# Reshaping a nanobody against a bacterial isomerase

Our target is 5-carboxymethyl-2-hydroxymuconate isomerase from unclassified Gammaproteobacteria.

Target sequence: MPTIHFEYTNNLKISGKIKSLLLEVHYLLVDMIKTDLPTCRSLITPYADYVVGDGNSNNAFIQFSIKILPGRSNELKKQTGKAIFNKINEALLNEIKEFRTDVRVYLQEVDIEHYHGLNE

Starting nanobody, numbered sequentially along the chain: EVQLVESGGGLVEAGGSLRLSCVASGLTISRHAMAWFRQVPGQEREFVSHILRSSGRTYYADSVKGRFTISRDNAKNAMYLQMNELKPDDTAVYYCAANKFGDDGPELVEGWHFWGQGTQVTVSS

Modelled complex:
């Protein structure tokens, strides 16, 4: 089920690396949280219009949002979010360093009463 | 109505083998991740094994790895747990479970939504 939204300011020239990175994240999730690979889904959105901090053109932002089903410990969720954060910073190190880049990863569980899918 | 019915439990000597079965009705097991849990009285239910829907990957608790094998037979709408080299510590009520959304293998009980009534396994020394 993991659903990912990778959002970034397009002053970061990373479009050629994001799909490969997200595939690596999908495999990381299979290994860490025992999810089924075909159910991992990632959407990518570059933003041409954005304001980061004081609006300086040298400011950049990556927001990585991930939703998972319940049933994992808080420690495993914390470790998973951290592992994703490290993977992003390693894969995009040079592009991140070129700007004053902020990287955020937020992992949350869905409320099963408000989540619907084809297997219901 | 979803029903999961376990069978195959019993009394067995240490070192012996048992095969548990879980037959489903109202649910097609090939469309769900499936699991085995066990419970000793006075303790919380403990993860034993699960099998994922799409990949068919299997996962085992460290305490049973190499001794237990999870499998399923889609034609019979059944899941199995082959238990070899049984130890007194394997004595428990064994439950089969299914994930409602069909695509996830959590280790905690709140990640599993349909449950059987359980079958007792007793391993004598």

Nothing here is measured in a lab: a model predicts the structures, and each effect is judged from how it rates the interface.

## 1. Glu110 to Leu and Gly111 to His

We begin in the binder's CDR3 loop, swapping Glu110 to Leu and Gly111 to His. Glu110 rests against the target's Gly71, while Gly111 just grazes target Pro70 and Gly71.

This variant comes out far behind in the prediction, so the starting design remains our baseline. The model cannot place the binder reliably, which leaves no new contacts to read. Histidine may crowd the target loop, but we cannot separate the two swaps.

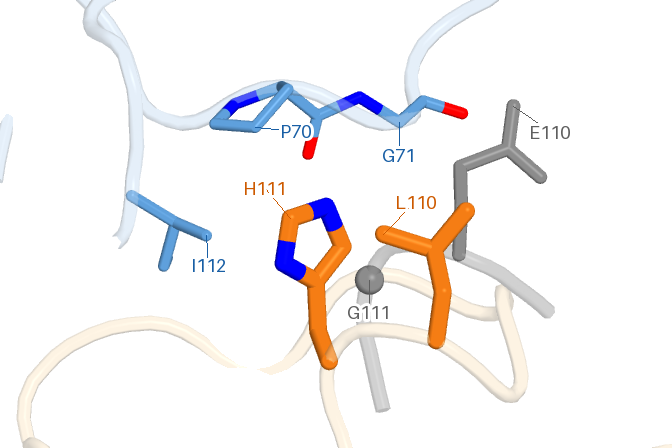
Glu110 to Leu and Gly111 to His, with old side chains in gray, new ones in orange, and target Pro70, Gly71 and Ile112 in blue. Only one of the repeated predictions is pictured each time, with dashes for its possible hydrogen bonds; the description keeps to bonds found in a majority of the models.

## 2. Arg57 to Pro

Over in CDR2, we swap Arg57 to Pro. The arginine only brushes the target's Val30 and Asp31.

The swap is predicted to be deleterious, and we leave it behind. The binding arrangement becomes uncertain. With so little contact to lose, the likelier trouble is within the nanobody, where proline would restrict the backbone and remove an amide hydrogen.

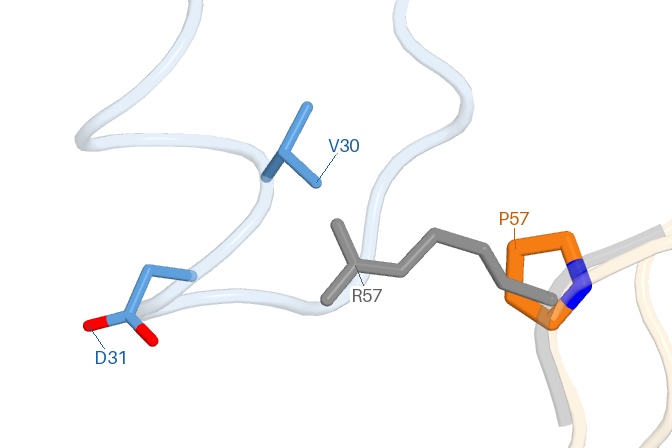
Arg57 to Pro, beside target Val30 and Asp31.

## 3. Phe101 to Leu and Pro106 to Ala

Back in CDR3, we take Phe101 to Leu and Pro106 to Ala. Phe101 lies against target Leu69, Ile112 and Tyr115, and its backbone hydrogen-bonds to Asn119. Pro106 sits on target Gly71 and Arg72.

This variant is expected to be a stronger binder and becomes the baseline. Leu101 keeps target Ile112 and Tyr115, gives up Leu69 and the Asn119 bond, and reaches Glu120. Ala106 keeps only Gly71. Between them, binder Asp104 gains contact and a hydrogen bond with target Thr35, and the backbone of binder Gly105 bonds to target Arg72. A less bulky, less rigid loop may settle in better, though neither swap can claim the credit alone.

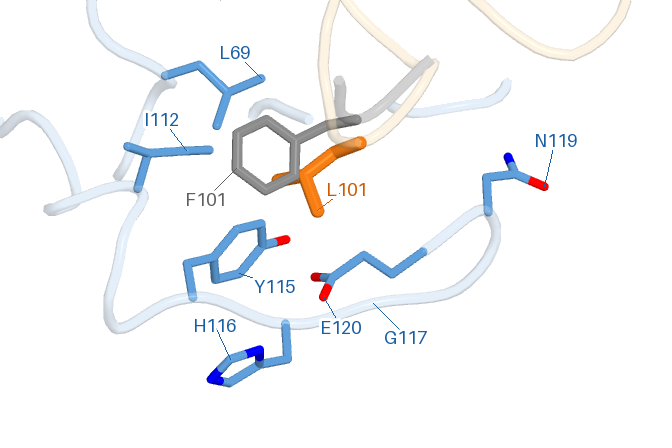
Phe101 to Leu, among target Leu69, Ile112, Tyr115, Asn119 and Glu120.

## 4. Ser54 to Phe and Tyr59 to Leu

Now we swap Ser54 to Phe and Tyr59 to Leu in CDR2. Ser54 touches target Pro38 and hydrogen-bonds through its backbone to Asp36. Tyr59 leans on target Lys34.

The pair comes out ahead in the prediction, and we carry both forward. Phe54 keeps the backbone bond and spreads across target Asp36, Pro38 and Thr39, while Leu59 still meets Lys34. The ring's wider coverage is a plausible explanation, but the leucine may contribute too.

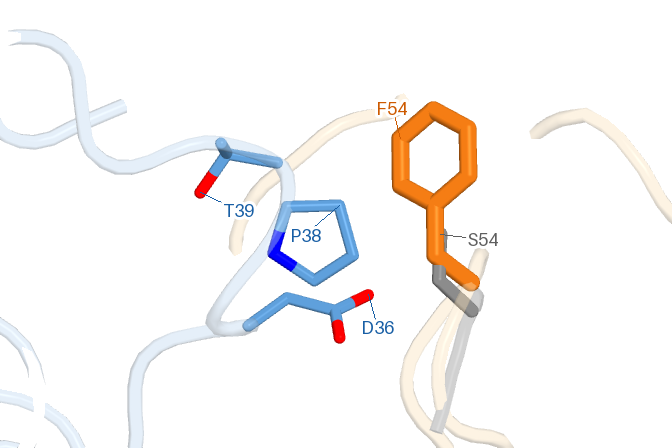
Ser54 to Phe, with target Asp36, Pro38 and Thr39.

## 5. Asp103 to Trp

Next is Asp103 to Trp, in CDR3. In the baseline, this aspartate touches target Met1 and Thr39, hydrogen-bonds to both through its backbone, and forms a salt bridge with Arg41.

The swap is predicted to be strongly deleterious, so the aspartate stays. Trp103 lies instead against target Leu69, Pro70 and Ile112. Elsewhere, binder Arg53 loses its hydrogen bond to target Asn119, binder Lys100 its salt bridge to target Glu113, and binder Leu101 its contact with target Ile112. Binder Arg57 also ends up near the like charge of target Lys34. The new hydrophobic contacts apparently cannot replace the polar network.

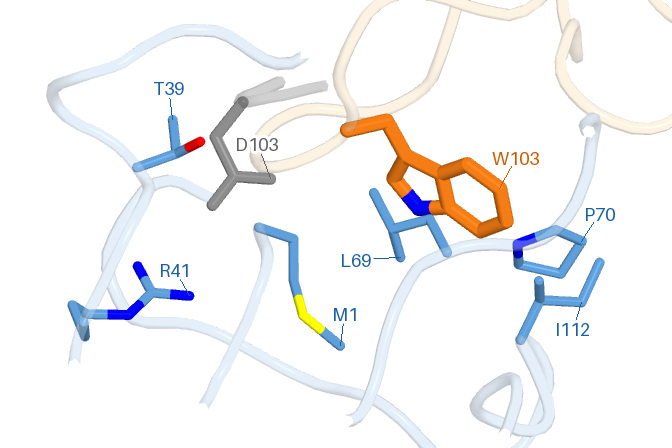
Asp103 to Trp, with target Met1, Thr39, Arg41, Leu69, Pro70 and Ile112.

## 6. Gly111 to Glu

Here we make a single CDR3 swap, Gly111 to Glu. Recall that this glycine only skims target Pro70 and Gly71.

The variant is expected to be a much weaker binder, and the baseline holds. No trustworthy complex emerges. Perhaps there is no room for a sizeable side chain, or the loop needs a backbone shape that glycine adopts most easily. Either way, light contact does not mean a position is free to change.

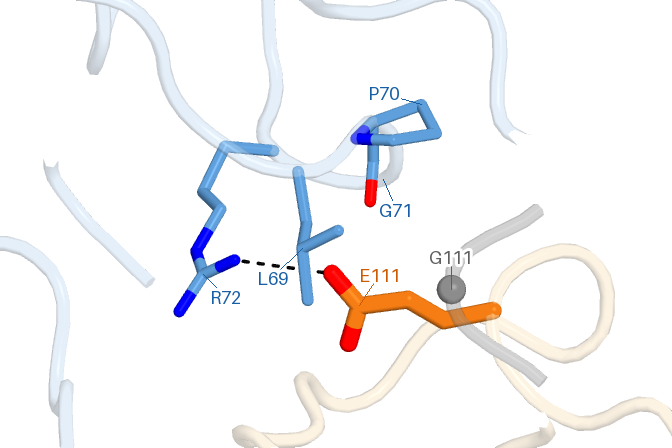
Gly111 to Glu, next to target Leu69, Pro70, Gly71 and Arg72.

## 7. Leu52 to Gly and Leu108 to Thr

This variant combines Leu52 to Gly in CDR2 with Leu108 to Thr in CDR3. Leu52 presses against target Asp36. Leu108 covers target Gly71 and Arg72, with a backbone-to-backbone hydrogen bond to Gly71.

It comes out far behind in the prediction, and both leucines stay. The model finds no dependable placement. Both swaps remove hydrophobic bulk, and glycine might also loosen CDR2, but we cannot tell which matters more.

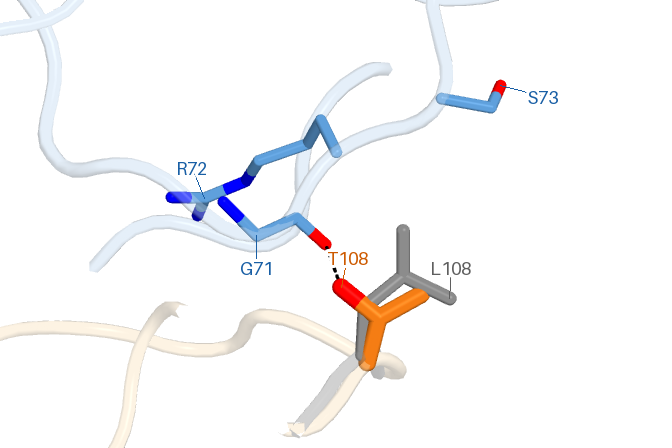
Leu108 to Thr, beside target Gly71, Arg72 and Ser73.

## 8. His113 to Phe

Toward the end of CDR3, we swap His113 to Phe. The binder's histidine makes only glancing contact with the target's Glu113.

This swap is predicted to be beneficial and joins the baseline. Phe113 settles against target Ile112. Binder Lys100 trades its salt bridge with target Glu113 for hydrogen bonds to the backbone of target Ile112 and Tyr115, and binder Leu101 shifts from target Ile112 to His116. A nonpolar ring probably suits the isoleucine better, and the rearranged neighbors may supply part of the gain.

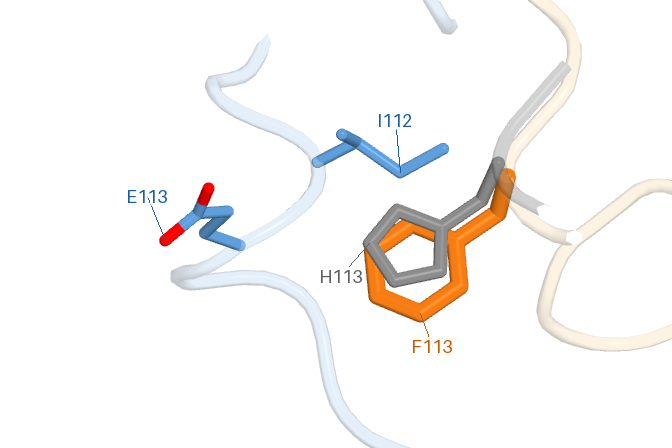
His113 to Phe, with target Ile112 and Glu113.

## 9. Ala106 to Ser

Now we add just a hydroxyl group to CDR3, with Ala106 to Ser. The alanine rests on target Gly71.

The variant is expected to be a weaker binder, so we keep alanine. Ser106 still touches Gly71, and binder Glu110 even gains contact with target Pro70, so the contacts do not explain the loss. One possibility is that the hydroxyl sheds water without finding a partner.

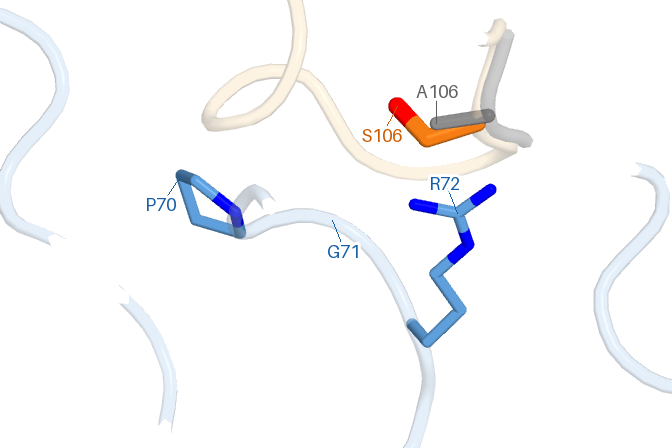
Ala106 to Ser, near target Pro70, Gly71 and Arg72.

## 10. Leu101 to His and Asp103 to Ala

Staying in CDR3, we swap Leu101 to His and Asp103 to Ala. Leu101 now lies along target Tyr115, His116 and Gly117. Asp103 holds target Met1, Thr39 and Arg41, and in this baseline also hydrogen-bonds to Tyr115.

Together the swaps are predicted to be strongly deleterious, and neither is kept. His101 still touches target Tyr115 and His116 and bonds to the Tyr115 backbone, but Ala103 scarcely reaches target Asp36 and Thr39. Losing the aspartate's network is the likely cost, as with tryptophan, although the histidine may share the blame.

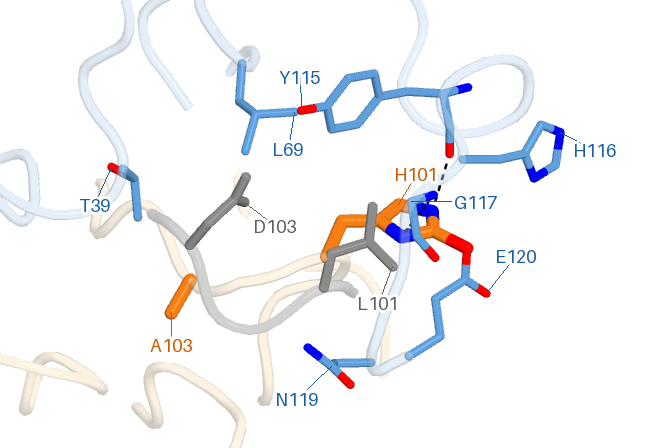
Leu101 to His and Asp103 to Ala, with target Thr39, Tyr115, His116 and Gly117.

## 11. Arg57 to Asn and Asp104 to Met

Next come Arg57 to Asn in CDR2 and Asp104 to Met in CDR3. Arg57 grazes target Val30. Asp104 hydrogen-bonds to target Thr35 and forms a salt bridge with Arg72.

In the prediction, this variant comes out far behind, leaving the baseline unchanged. Asn57 still grazes Val30, while Met104 abandons its polar partners for target Leu69. Binder Leu59 loses target Lys34, binder Lys100 its bond to target Tyr115, and binder Leu101 its contact with target Gly117. The missing carboxylate is the natural suspect, though it is not tested alone.

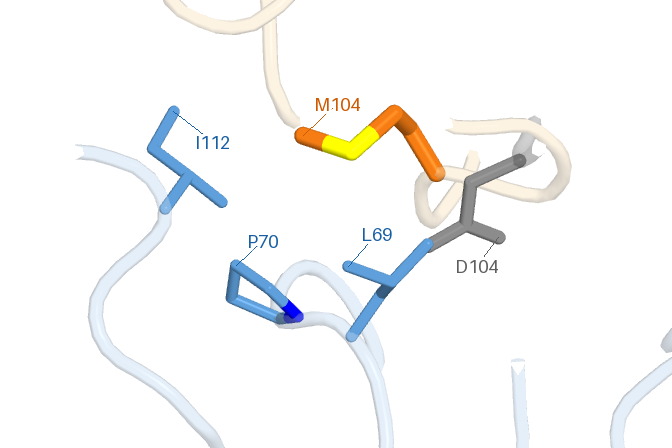
Asp104 to Met, with the old binder laid onto the new pose beside target Leu69, Pro70 and Ile112.

## 12. His32 to Asn and Gly111 to Phe

We now pair His32 to Asn in CDR1 with Gly111 to Phe in CDR3. His32 hydrogen-bonds to target Asn119, and Gly111 sits at the edge of target Pro70 and Gly71.

The result is expected to be a much weaker binder, and we set it aside. Its position on the target is too uncertain to interpret. That fits a need for glycine at binder position 111, so we learn little about His32 itself.

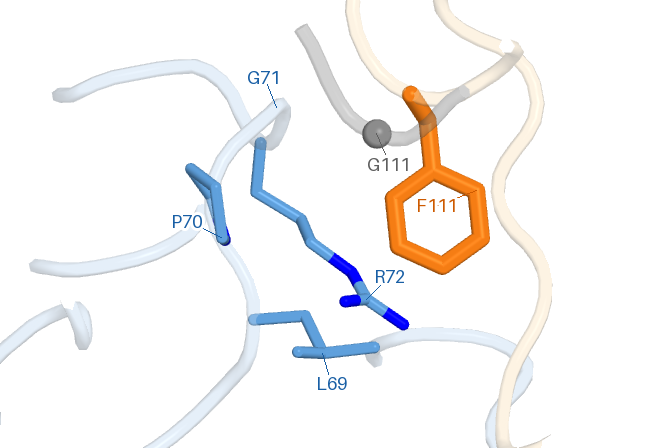
Gly111 to Phe, beside target Leu69, Pro70, Gly71 and Arg72.

## 13. Gly105 to Ala

Consider another CDR3 glycine, with the swap Gly105 to Ala. Its backbone hydrogen-bonds to target Arg72.

The added methyl group is predicted to be deleterious, and glycine stays. Yet the bond survives, binder Asp103 gains a hydrogen bond to the backbone of target Met1, and binder Ala106 gains contact with target Arg72. These contacts do not account for the outcome; backbone strain is one guess.

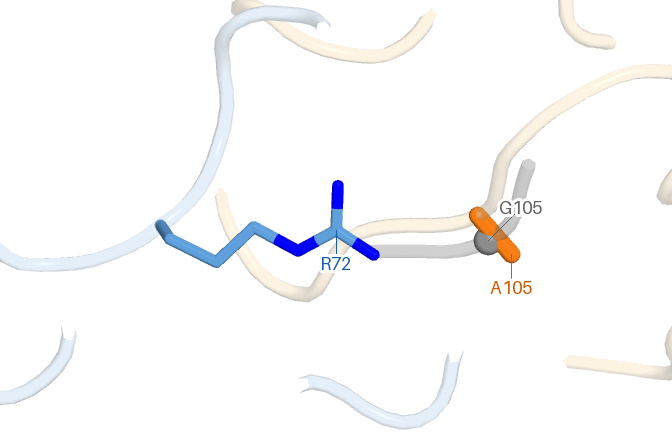
Gly105 to Ala, with target Arg72.

## 14. Leu52 to Ile and Asp103 to Leu

Here we swap Leu52 to Ile in CDR2 and Asp103 to Leu in CDR3. Leu52 sits against target Asp36, while Asp103 links target Met1, Thr39, Arg41 and Tyr115.

The pair comes out far behind in the prediction and is dropped. The model offers no convincing complex. Leucine resembles aspartate in shape but cannot pair with target Arg41, which again suggests that the charge matters. Isoleucine's branching near the backbone could also hurt.

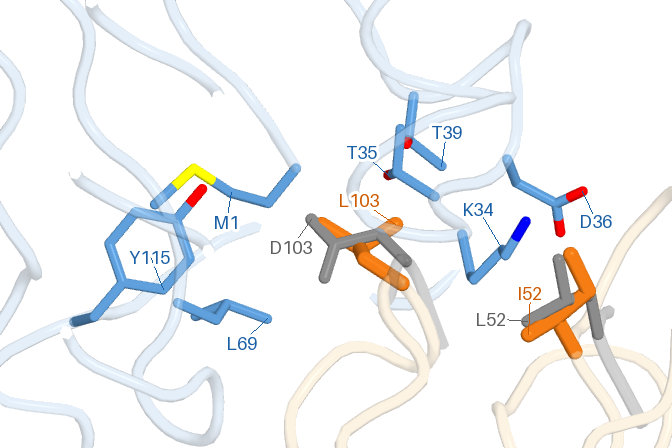
Leu52 to Ile and Asp103 to Leu, with target Met1, Asp36, Thr39 and Tyr115.

## 15. Arg53 to Lys and Gly102 to Ile

This variant takes Arg53 to Lys in CDR2 and Gly102 to Ile in CDR3. Arg53 hydrogen-bonds to target Asn119 and, through its backbone, to Asp36. Gly102 lightly brushes that same asparagine.

The combination is predicted to be strongly deleterious, so the baseline stands. We have no reliable contacts to inspect. Lysine keeps the charge but may miss arginine's hydrogen bond, and isoleucine may crowd or distort CDR3.

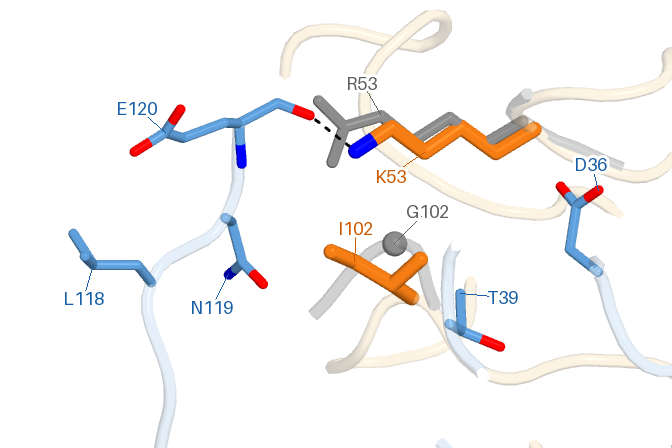
Arg53 to Lys and Gly102 to Ile, near target Asp36, Thr39 and Asn119.

## 16. Gly111 to Met and Phe113 to Leu

In CDR3, we swap Gly111 to Met and Phe113 to Leu. The glycine skims target Pro70 and Gly71, and the phenylalanine rests on target Ile112.

This variant is expected to be a much weaker binder, and neither swap is kept. Its placement is again unresolved. Every variant replacing Gly111 has behaved this way, which points toward the methionine, although losing the ring may add to the cost.

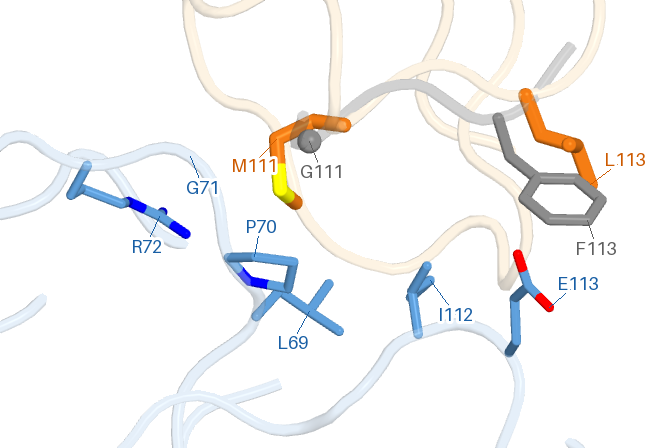
Gly111 to Met and Phe113 to Leu, with target Pro70, Gly71, Ile112 and Glu113.

## What this target wants from a binder

The best design is variant 8, which comes out far ahead of the start in the prediction and has a confidently modelled interface. It carries Ser54 to Phe, Tyr59 to Leu, Phe101 to Leu, Pro106 to Ala and His113 to Phe.

Final sequence: EVQLVESGGGLVEAGGSLRLSCVASGLTISRHAMAWFRQVPGQEREFVSHILRFSGRTLYADSVKGRFTISRDNAKNAMYLQMNELKPDDTAVYYCAANKLGDDGAELVEGWFFWGQGTQVTVSS

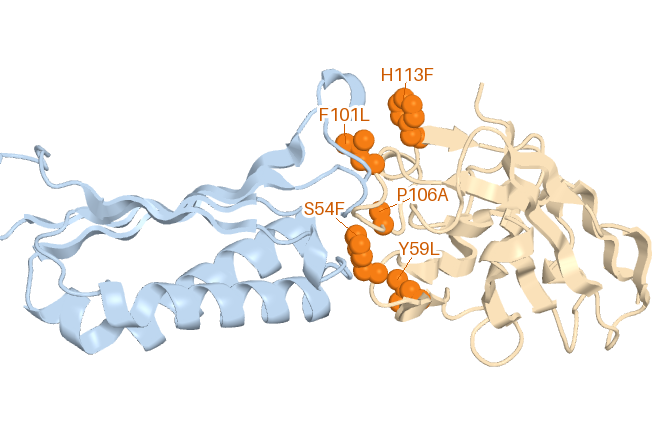
The whole final complex, with the target in pale blue, the binder in pale orange, and side chains that differ from the start as orange spheres.

So what should you take away? The predictions favor an acidic center in the binder's CDR3, with Asp103 facing target Arg41 and Asp104 facing target Arg72 and Thr35. The evidence is firmest for Asp103.

Around that center, they favor nonpolar binder side chains: Leu101 along target Tyr115 to Gly117, Ala106 and Leu108 on target Gly71, and Phe113 on target Ile112. Of the swaps we keep, only His113 to Phe is shown to help by itself.

In CDR2, the favored design holds target Asp36 through the backbones of Arg53, Phe54 and Ser55, with Leu52 alongside. Phe54 also covers target Pro38 and Thr39, and Leu59 meets target Lys34. Binder His32 and Arg53 hydrogen-bond to target Asn119, and binder Lys100 to the target backbone at Ile112 and Tyr115.

The predictions disfavor trading either central aspartate for a hydrophobic residue, as well as proline at binder position 57 and serine at 106. They also favor leaving binder Gly105 and especially Gly111 alone, probably because the loop's fit depends on their small size and backbone freedom.